Designing a minibinder against phosphoglycerate mutase

The problem at this site is how to fit one small protein onto a surface that mixes charged side chains, exposed backbone and scattered nonpolar patches. The target is the glycolytic enzyme 2,3-diphosphoglycerate-dependent phosphoglycerate mutase from Pseudomonadota, and the binder has 91 residues.

Target sequence: MPTRFCLIRHGETAWNAAGRLQGHVDIPLNDVGRAQAKAAARTLATLSFNAIYSSDLARALQTATDASPGLGLDIVATPALRERCLGAFQGLTHAEAQARYPSDYARFRAREPDHAPPGGESLHDFSARIEAAFTSAADQRRGETVLVVTHGGVLDVLRRLATGQGLQAKRDFPLLNAALNWIERRDGRWLLLSWGETAHLEAARDEVFDAMADRTDAS

Starting binder: QEERESFEEALKKLGGNISPEKLANALAALLAIIDFSPEDWEALIQIAKALEPADKRGGRKVDPKQIKALDEFFKKNPEAQEELIDFLQDN

Computed backbone of the complex, before any changes:
């Protein structure tokens, strides 16, 4: 019995918009991020889920809360689904991190698996945490479909698990805020089903336009 | 070999409306990390300066002229385009 996961990267934050590395810093959604989460809710309400998991960081939990009101399920928040801890890089832009920690930043950009930003997680330890969390969830939820709201780094690891791409390879797939991404655990293997679904975000823009037209008539 | 995705197409896949601030910060990262020729470095600096925010005016869109200028730049520097797209997503 396979376990299916619908994965969502949290909505936009002010630090996403500013290009600042977040890691474990608890930055909440901005107005765009809240709108993205509400747009996802309409599509998610047309689907059937057995459970909802979320990172316990505010940006993920706020996204899960705003995206799931029609699902009738409690959200299980857990630190196991947090973004990679980026230690001393947290709060910095990429240029700032390179300027302040040039050697550590070069190794971070190279995706060296055993290197960690000062006070952060190595890519190896991060990926092991994520694989363990999702393998455990899959074993507990055989035959079920699970919604998971989490972070870009977590999606990166899971996409690589599902396709067999190594940790050090350059990313060639998107990590879009509030897009839907689908993977499955089947017969001890991770499988990619679909990645980067954004139709709900486009539909929300069209509906805002229609609502503005109706409002003009009502005034 | 394979056809390159234009910068405009790559941006559309990111959800379309990248703020000038986000793009300027990603370009700053690119300039800090990649060793460009003096000509290319100056070209990117001028594009990045042109992105200086109208952030207090409520404008949230990058001028299409700047997107086109970047697309022409990335035709010569396709690996730099890949790095910029990473910086736009990786935070």
């Amino acid at each position: 019995m396979p376990t299916r996961f619908c994965l969502i990267r949290h909505g936009e934050t002010a630090w996403n918009a500013a290009g600042r590395l977040q890691g474990h810093v608890d930055i909440p959604l901005n107005d765009v991020g809240r709108a993205q989460a509400k747009a996802a809710a309409r599509t998610l309400a047309t689907l059937s889920f057995n459970a909802i998991y979320s990172s316990d960081l505010a940006r993920a939990l706020q996204t899960a809360t705003d995206a799931s009101p029609g699902l009738g399920l409690d959200i299980v928040a857990t630190p196991a689904l947090r973004e990679r801890c980026l230690g001393a890089f947290q709060g910095l832009t990429h240029a700032e991190a390179q300027a302040r920690y040039p050697s550590d930043y070069a190794r971070f950009r190279a995706r060296e698996p055993d290197h960690a930003p000062p006070g952060g997680e190595s890519l190896h330890d991060f990926s092991a945490r994520i694989e363990a969390a999702f393998t455990s969830a899959a074993d507990q939820r055989r035959g079920e479909t699970v919604l998971v709201v989490t972070h870009g780094g977590v999606l990166d690891v899971l996409r690589r698990l599902a396709t067999g791409q190594g940790l050090q390879a350059k990313r060639d797939f998107p990590l879009l805020n509030a897009a839907l991404n689908w993977i499955e655990r089947r017969d001890g293997r991770w499988l990619l089903l679909s990645w980067g679904e954004t139709a709900h975000l486009e539909a929300a823009r069209d509906e805002v336009f229609d609502a503005m037209a109706d409002r003009t008539d009502a005034s | 070999q394979e056809e390159r995705e234009s910068f405009e197409e790559a941006l559309k896949k990111l959800g379309g409306n990248i703020s000038p601030e986000k793009l300027a910060n990603a370009l700053a990262a690119l300039l800090a990390i990649i060793d460009f020729s003096p000509e290319d470095w100056e070209a990117l600096i001028q594009i990045a300066k042109a992105l200086e925010p109208a952030d207090k005016r409520g404008g949230r869109k990058v001028d299409p002229k700047q997107i086109k200028a970047l697309d022409e730049f990335f035709k010569k520097n396709p690996e730099a385009q890949e790095e910029l797209i990473d910086f736009l997503q990786d935070n």

All structures and outcomes here come from computational predictions of the interface, with nothing measured. Each mutant is compared with the best design so far, the template. Residues belong to the binder unless marked as the target's.

1. G15K, E21I and K22I replace a loop glycine that grazes target Arg205, a glutamate against target Ala18, and a lysine against target Asn16 and Ala17. These changes seem very unfavorable to predicted binding. No reliable pose emerges, so the cause is unclear.

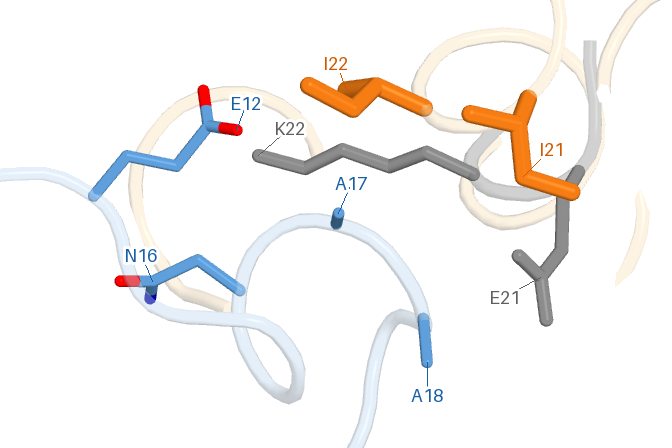
K22I and E21I near target Asn16, Ala17 and Ala18, with old side chains gray, new ones orange and target residues blue. These views use one predicted model apiece and draw its polar contacts as dashes; the description keeps to bonds found in a majority of the models.

2. E83Q, F87R and Q89H alter helix 5, where Glu83 forms salt bridges with target Arg109 and Lys170, Phe87 rests on target His94 and Arg109, and Gln89 hydrogen-bonds to target Arg9 and Leu175. This form is predicted to perform far worse than the template. Its pose is uncertain, but removing an acid and adding arginine plausibly suits this basic patch poorly.

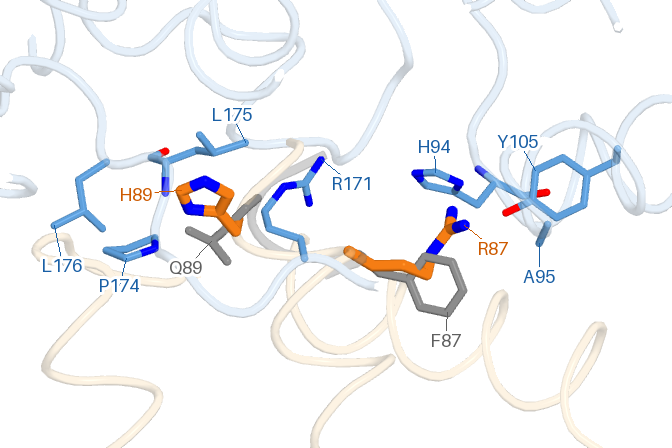
F87R and Q89H, laid onto the earlier pose, near target His94, Tyr105 and Arg171.

3. A10N and R57K change residues without steady target contact, while F87I replaces the ring against target His94 and Arg109. The combination boosts predicted affinity and becomes the template. Ile87 stays against target His94 and adds a backbone hydrogen bond to it. A smaller hydrophobe may fit better, though its effect isn't isolated.

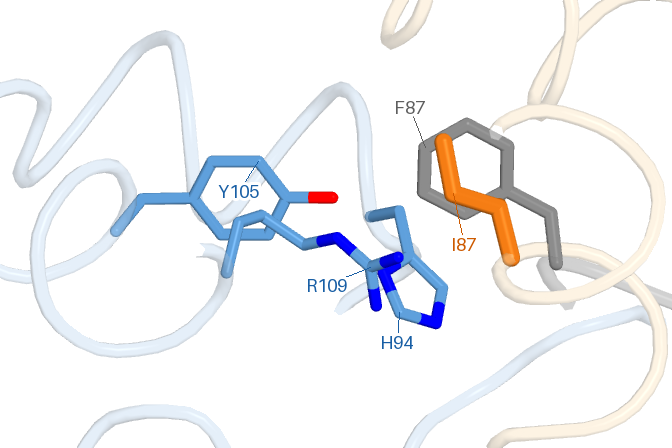
F87I with target His94, Tyr105 and Arg109.

4. L30V changes a residue with no steady contact, and N91G strips the terminal side chain, where Asn91 bonds to target Asn16 and Gln22 and touches target Gly19 and Leu21. The pair seems unfavorable to predicted binding. Gly91 keeps only the bond to target Gln22, and nearby backbone bonds to target His94 disappear. Either a looser tail or altered packing around Val30 could be responsible.

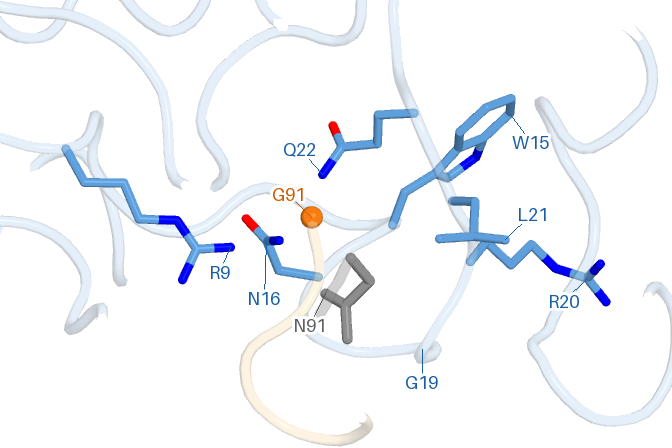
N91G with target Asn16, Gly19, Leu21 and Gln22.

5. S19T and A32M enlarge a serine that brushes target Ala17 and an alanine against target Gln98. This form is predicted to outperform the template and replaces it. Thr19 sits against target Ala17 and hydrogen-bonds to its backbone, while Met32 spans target Ala95, Gln98 and Ala99. Both probably fill unused space.

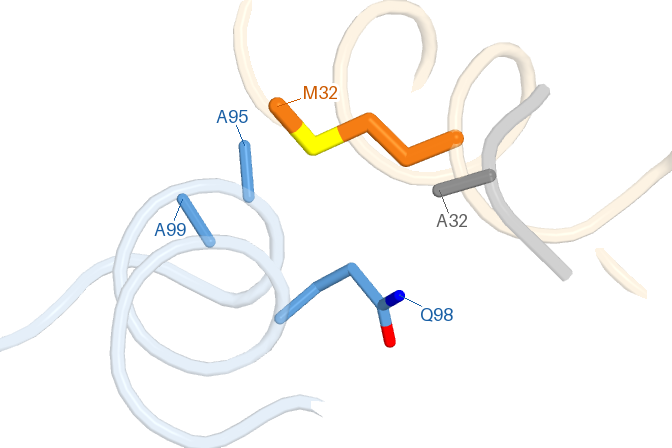
A32M with target Ala95, Gln98 and Ala99.

6. K13E reverses a charge at the fringe of target Leu176, and E83Q neutralizes the partner of target Arg109 and Lys170. Together they severely compromise predicted affinity. Glu13 remains peripheral, while Gln83 only grazes target Arg109. Glutamine has glutamate's shape without its charge, so the lost salt bridges are the likelier cause.

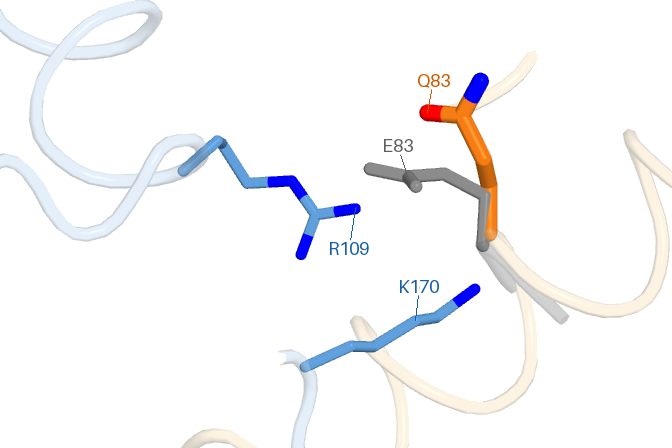
E83Q with target Arg109 and Lys170.

7. M32K and I33Q put polar residues where methionine covers target Ala95, Gln98 and Ala99 and isoleucine meets target Tyr105. They seem inconsequential for predicted binding, and the template stays. Lys32 still lies along target Ala95 and Gln98, and Gln33 hydrogen-bonds to target Tyr105. Long polar chains can apparently supply enough packing here.

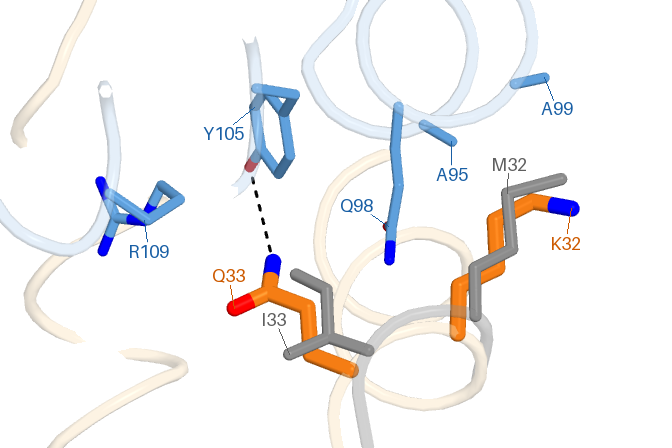
M32K and I33Q with target Ala95, Gln98, Ala99 and Tyr105.

8. N25F replaces an asparagine that bonds to the backbone of target Ala18 and touches target Thr93, while I87V shortens the contact with target His94. This form is predicted to do far worse than the template. There is no trustworthy pose, though phenylalanine cannot make that bond and may crowd the site.

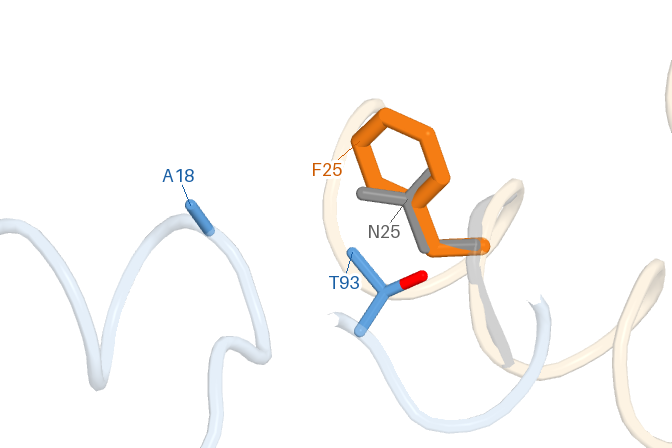
N25F, laid onto the earlier pose, near target Ala18 and Thr93.

9. I33M, D71N and N91G change the contact with target Tyr105, an aspartate without steady contact, and the terminus, which now only skims target Arg9. They sharply reduce predicted affinity. Met33 reaches target Tyr105 and Arg109, and Gly91 brushes target Glu83, Gly152 and Gly153. These contacts don't explain the drop.

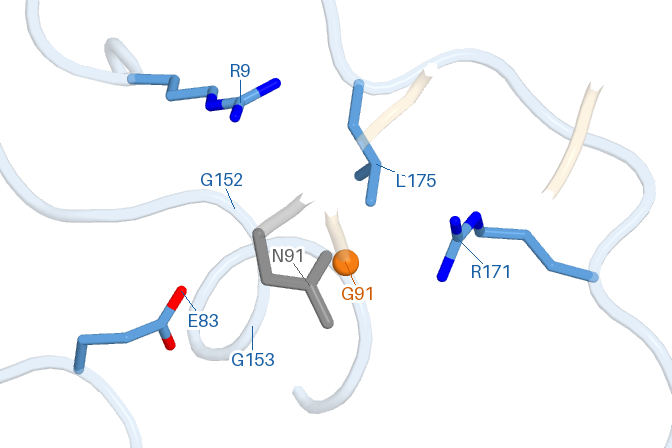
N91G with target Arg9, Glu83, Gly152 and Gly153.

10. E83P and I87E replace the residues facing target Arg109 and Lys170 and target His94, respectively. They seem highly unfavorable to predicted binding. No dependable pose is found. Proline removes the charge and probably distorts helix 5, and glutamate may substitute poorly for a hydrophobe.

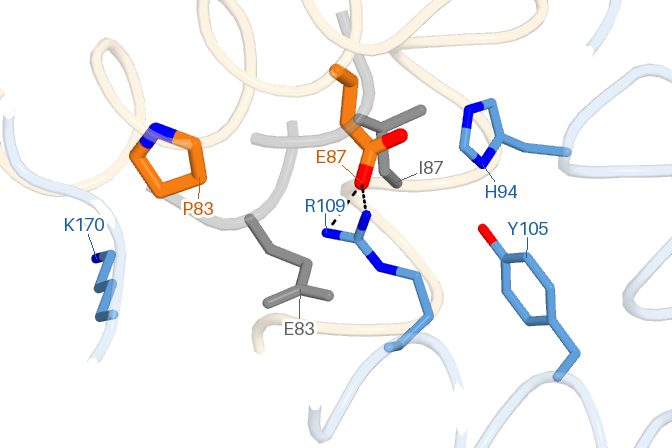
I87E and E83P with target His94, Tyr105, Arg109 and Lys170.

11. K13M, D55A and N91G change a lysine that grazes target Leu176, an aspartate without steady contact, and the terminus near target Arg9. This form is predicted to beat the template and takes its place. Met13 and Gly91 make only glancing contacts, leaving the gain unexplained. Since N91G is tolerated here, I33M or D71N probably accounts for mutant 9.

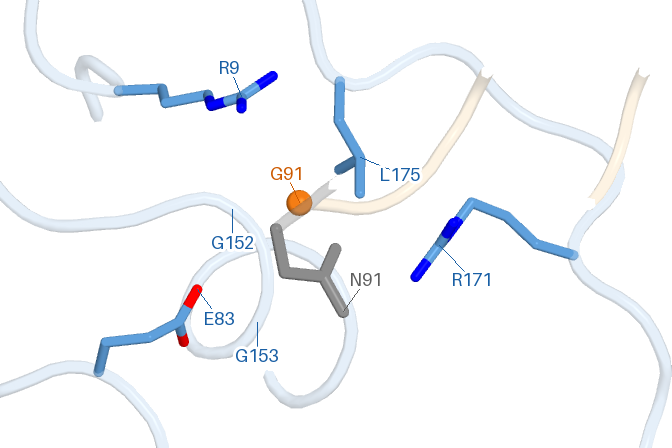
N91G with target Arg9, Glu83, Gly152 and Gly153.

12. G59W, E83Y and D90M replace a loop glycine without steady contact, the acid paired with target Arg109 and Lys170, and an aspartate against target His94. They badly compromise predicted affinity. The pose is unreliable, but losing acids beside a basic surface is a plausible cause.

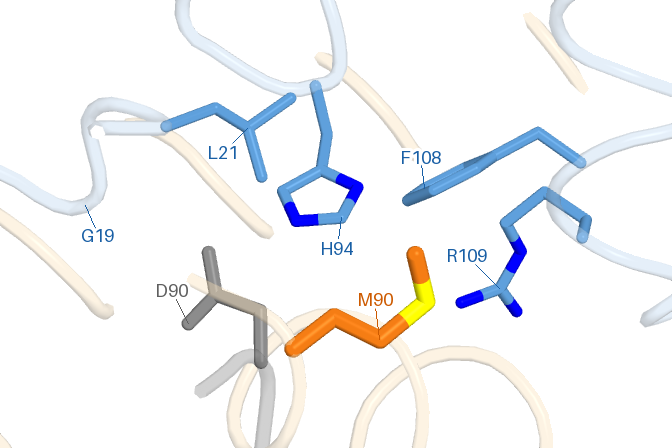
D90M, laid onto the earlier pose, near target His94, Phe108 and Arg109.

13. E39A, K56A and K76R change residues in helices 3 and 4 with no steady target contact. They seem to make little difference to predicted binding, so the template stays. The replacements also remain off the interface, which probably explains the tolerance.

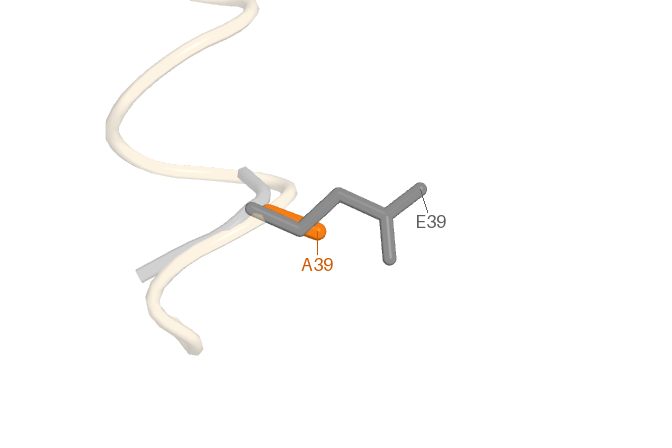
E39A, with no target residue close enough to draw.

14. T19I, A28S and D86Y change the threonine bonded to target Ala17, an alanine skimming target Ala95, and an aspartate that forms a salt bridge with target Arg109. This form is predicted to fall below the template. Ile19 keeps its packing but loses the bond, Ser28 stays marginal, and Tyr86 trades the salt bridge for a hydrogen bond to target Arg111. The new contacts apparently don't repay the polar ones lost.

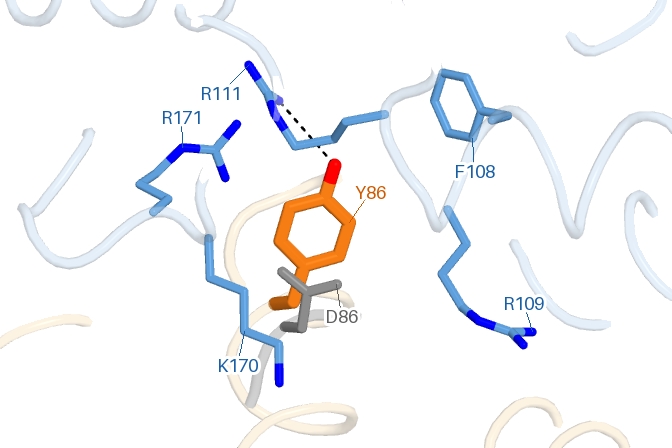
D86Y with target Arg109 and Arg111.

15. G59L and K61L change loop residues without steady contact, and D86R reverses the charge paired with target Arg109. They greatly weaken predicted affinity. The pose shifts, Leu61 meets target Phe209 and Met212, and Ile33 leaves target Tyr105. Arg86 lies close to target Arg109, so repulsion probably contributes.

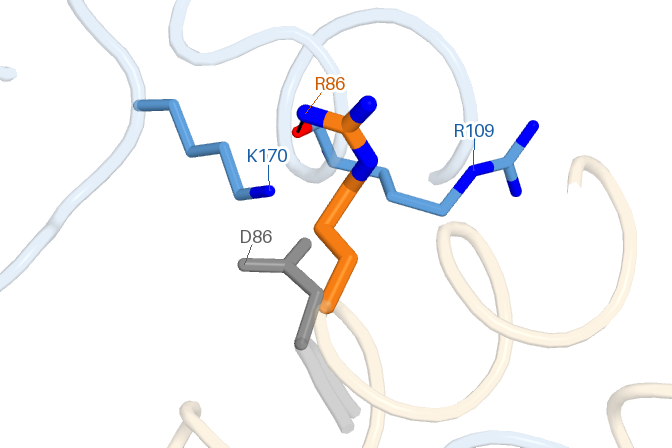
D86R with target Arg109 and Lys170.

16. R60K alters an arginine that pairs with target Glu12 and rests on target Met212. It comes with E83N, at the acid facing target Arg109 and Lys170, and G91R, at the lightly touching terminus. The set seems very unfavorable to predicted binding. No credible pose results, and the missing charge at 83 is again a suspect.

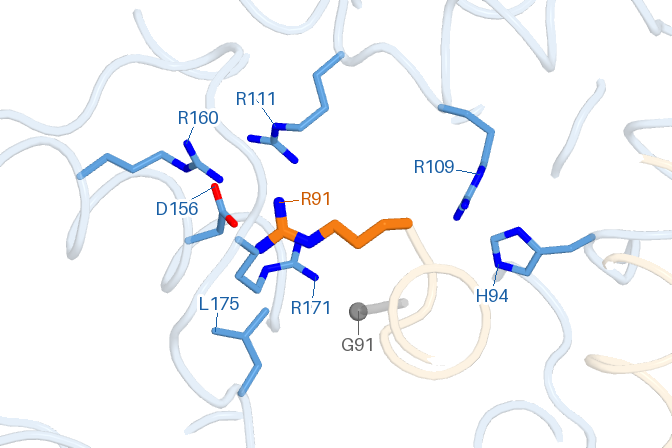
G91R, laid onto the earlier pose, near target His94, Arg109 and Arg171.

17. K22A, E83Q and I87A change the residues meeting target Ala18 and Gly19, target Arg109 and Lys170, and target His94, respectively. This form is predicted to perform far worse than the template. Its pose is undetermined, but it likely sacrifices packing and charge pairing together.

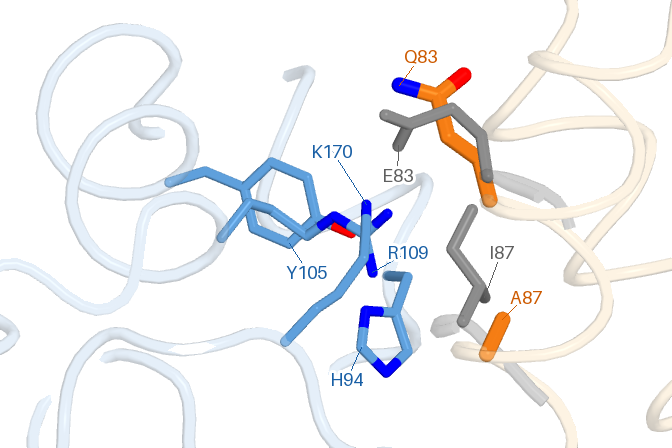
E83Q and I87A, laid onto the earlier pose, near target His94, Arg109 and Lys170.

The best design is mutant 11, which carries A10N, K13M, S19T, A32M, D55A, R57K, F87I and N91G. It is predicted to bind far better than the start, with a confidently modelled interface.

Final binder: QEERESFEENLKMLGGNITPEKLANALAALLMIIDFSPEDWEALIQIAKALEPAAKKGGRKVDPKQIKALDEFFKKNPEAQEELIDILQDG

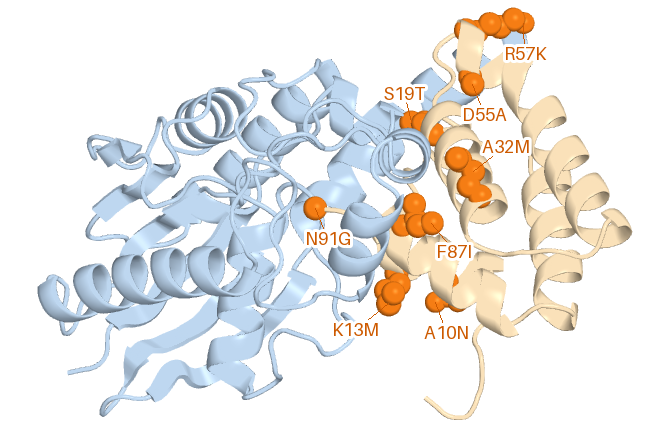
The final complex, with the target pale blue, the binder pale orange and side chains that differ from the start as orange spheres.

The predictions favor acids on helix 5, with Glu83 facing target Arg109 and Lys170, and Asp86 facing target Arg109. Every mutant replacing either one fares worse, although each carries other changes too. Beside them, a medium hydrophobe, Ile87, suits target His94.

In and just before helix 2, the models favor the polar side chains of Thr19 and Asn25, which bond to the backbone of target Ala17 and Ala18, with Glu21 and Lys22 packed alongside. Position 32 appears to suit a long side chain across target Ala95 and Gln98, and positions 32 and 33 tolerate polarity. In the final model, Arg60 adds a salt bridge to target Glu12, and Gln89 and Asp90 hold the binder's tail against target Arg171 and His94.

On these predictions, avoid neutralizing or reversing the helix 5 acids, replacing the hydrogen-bonding residues at 19 and 25 with hydrophobes, and making position 87 charged or smaller than isoleucine.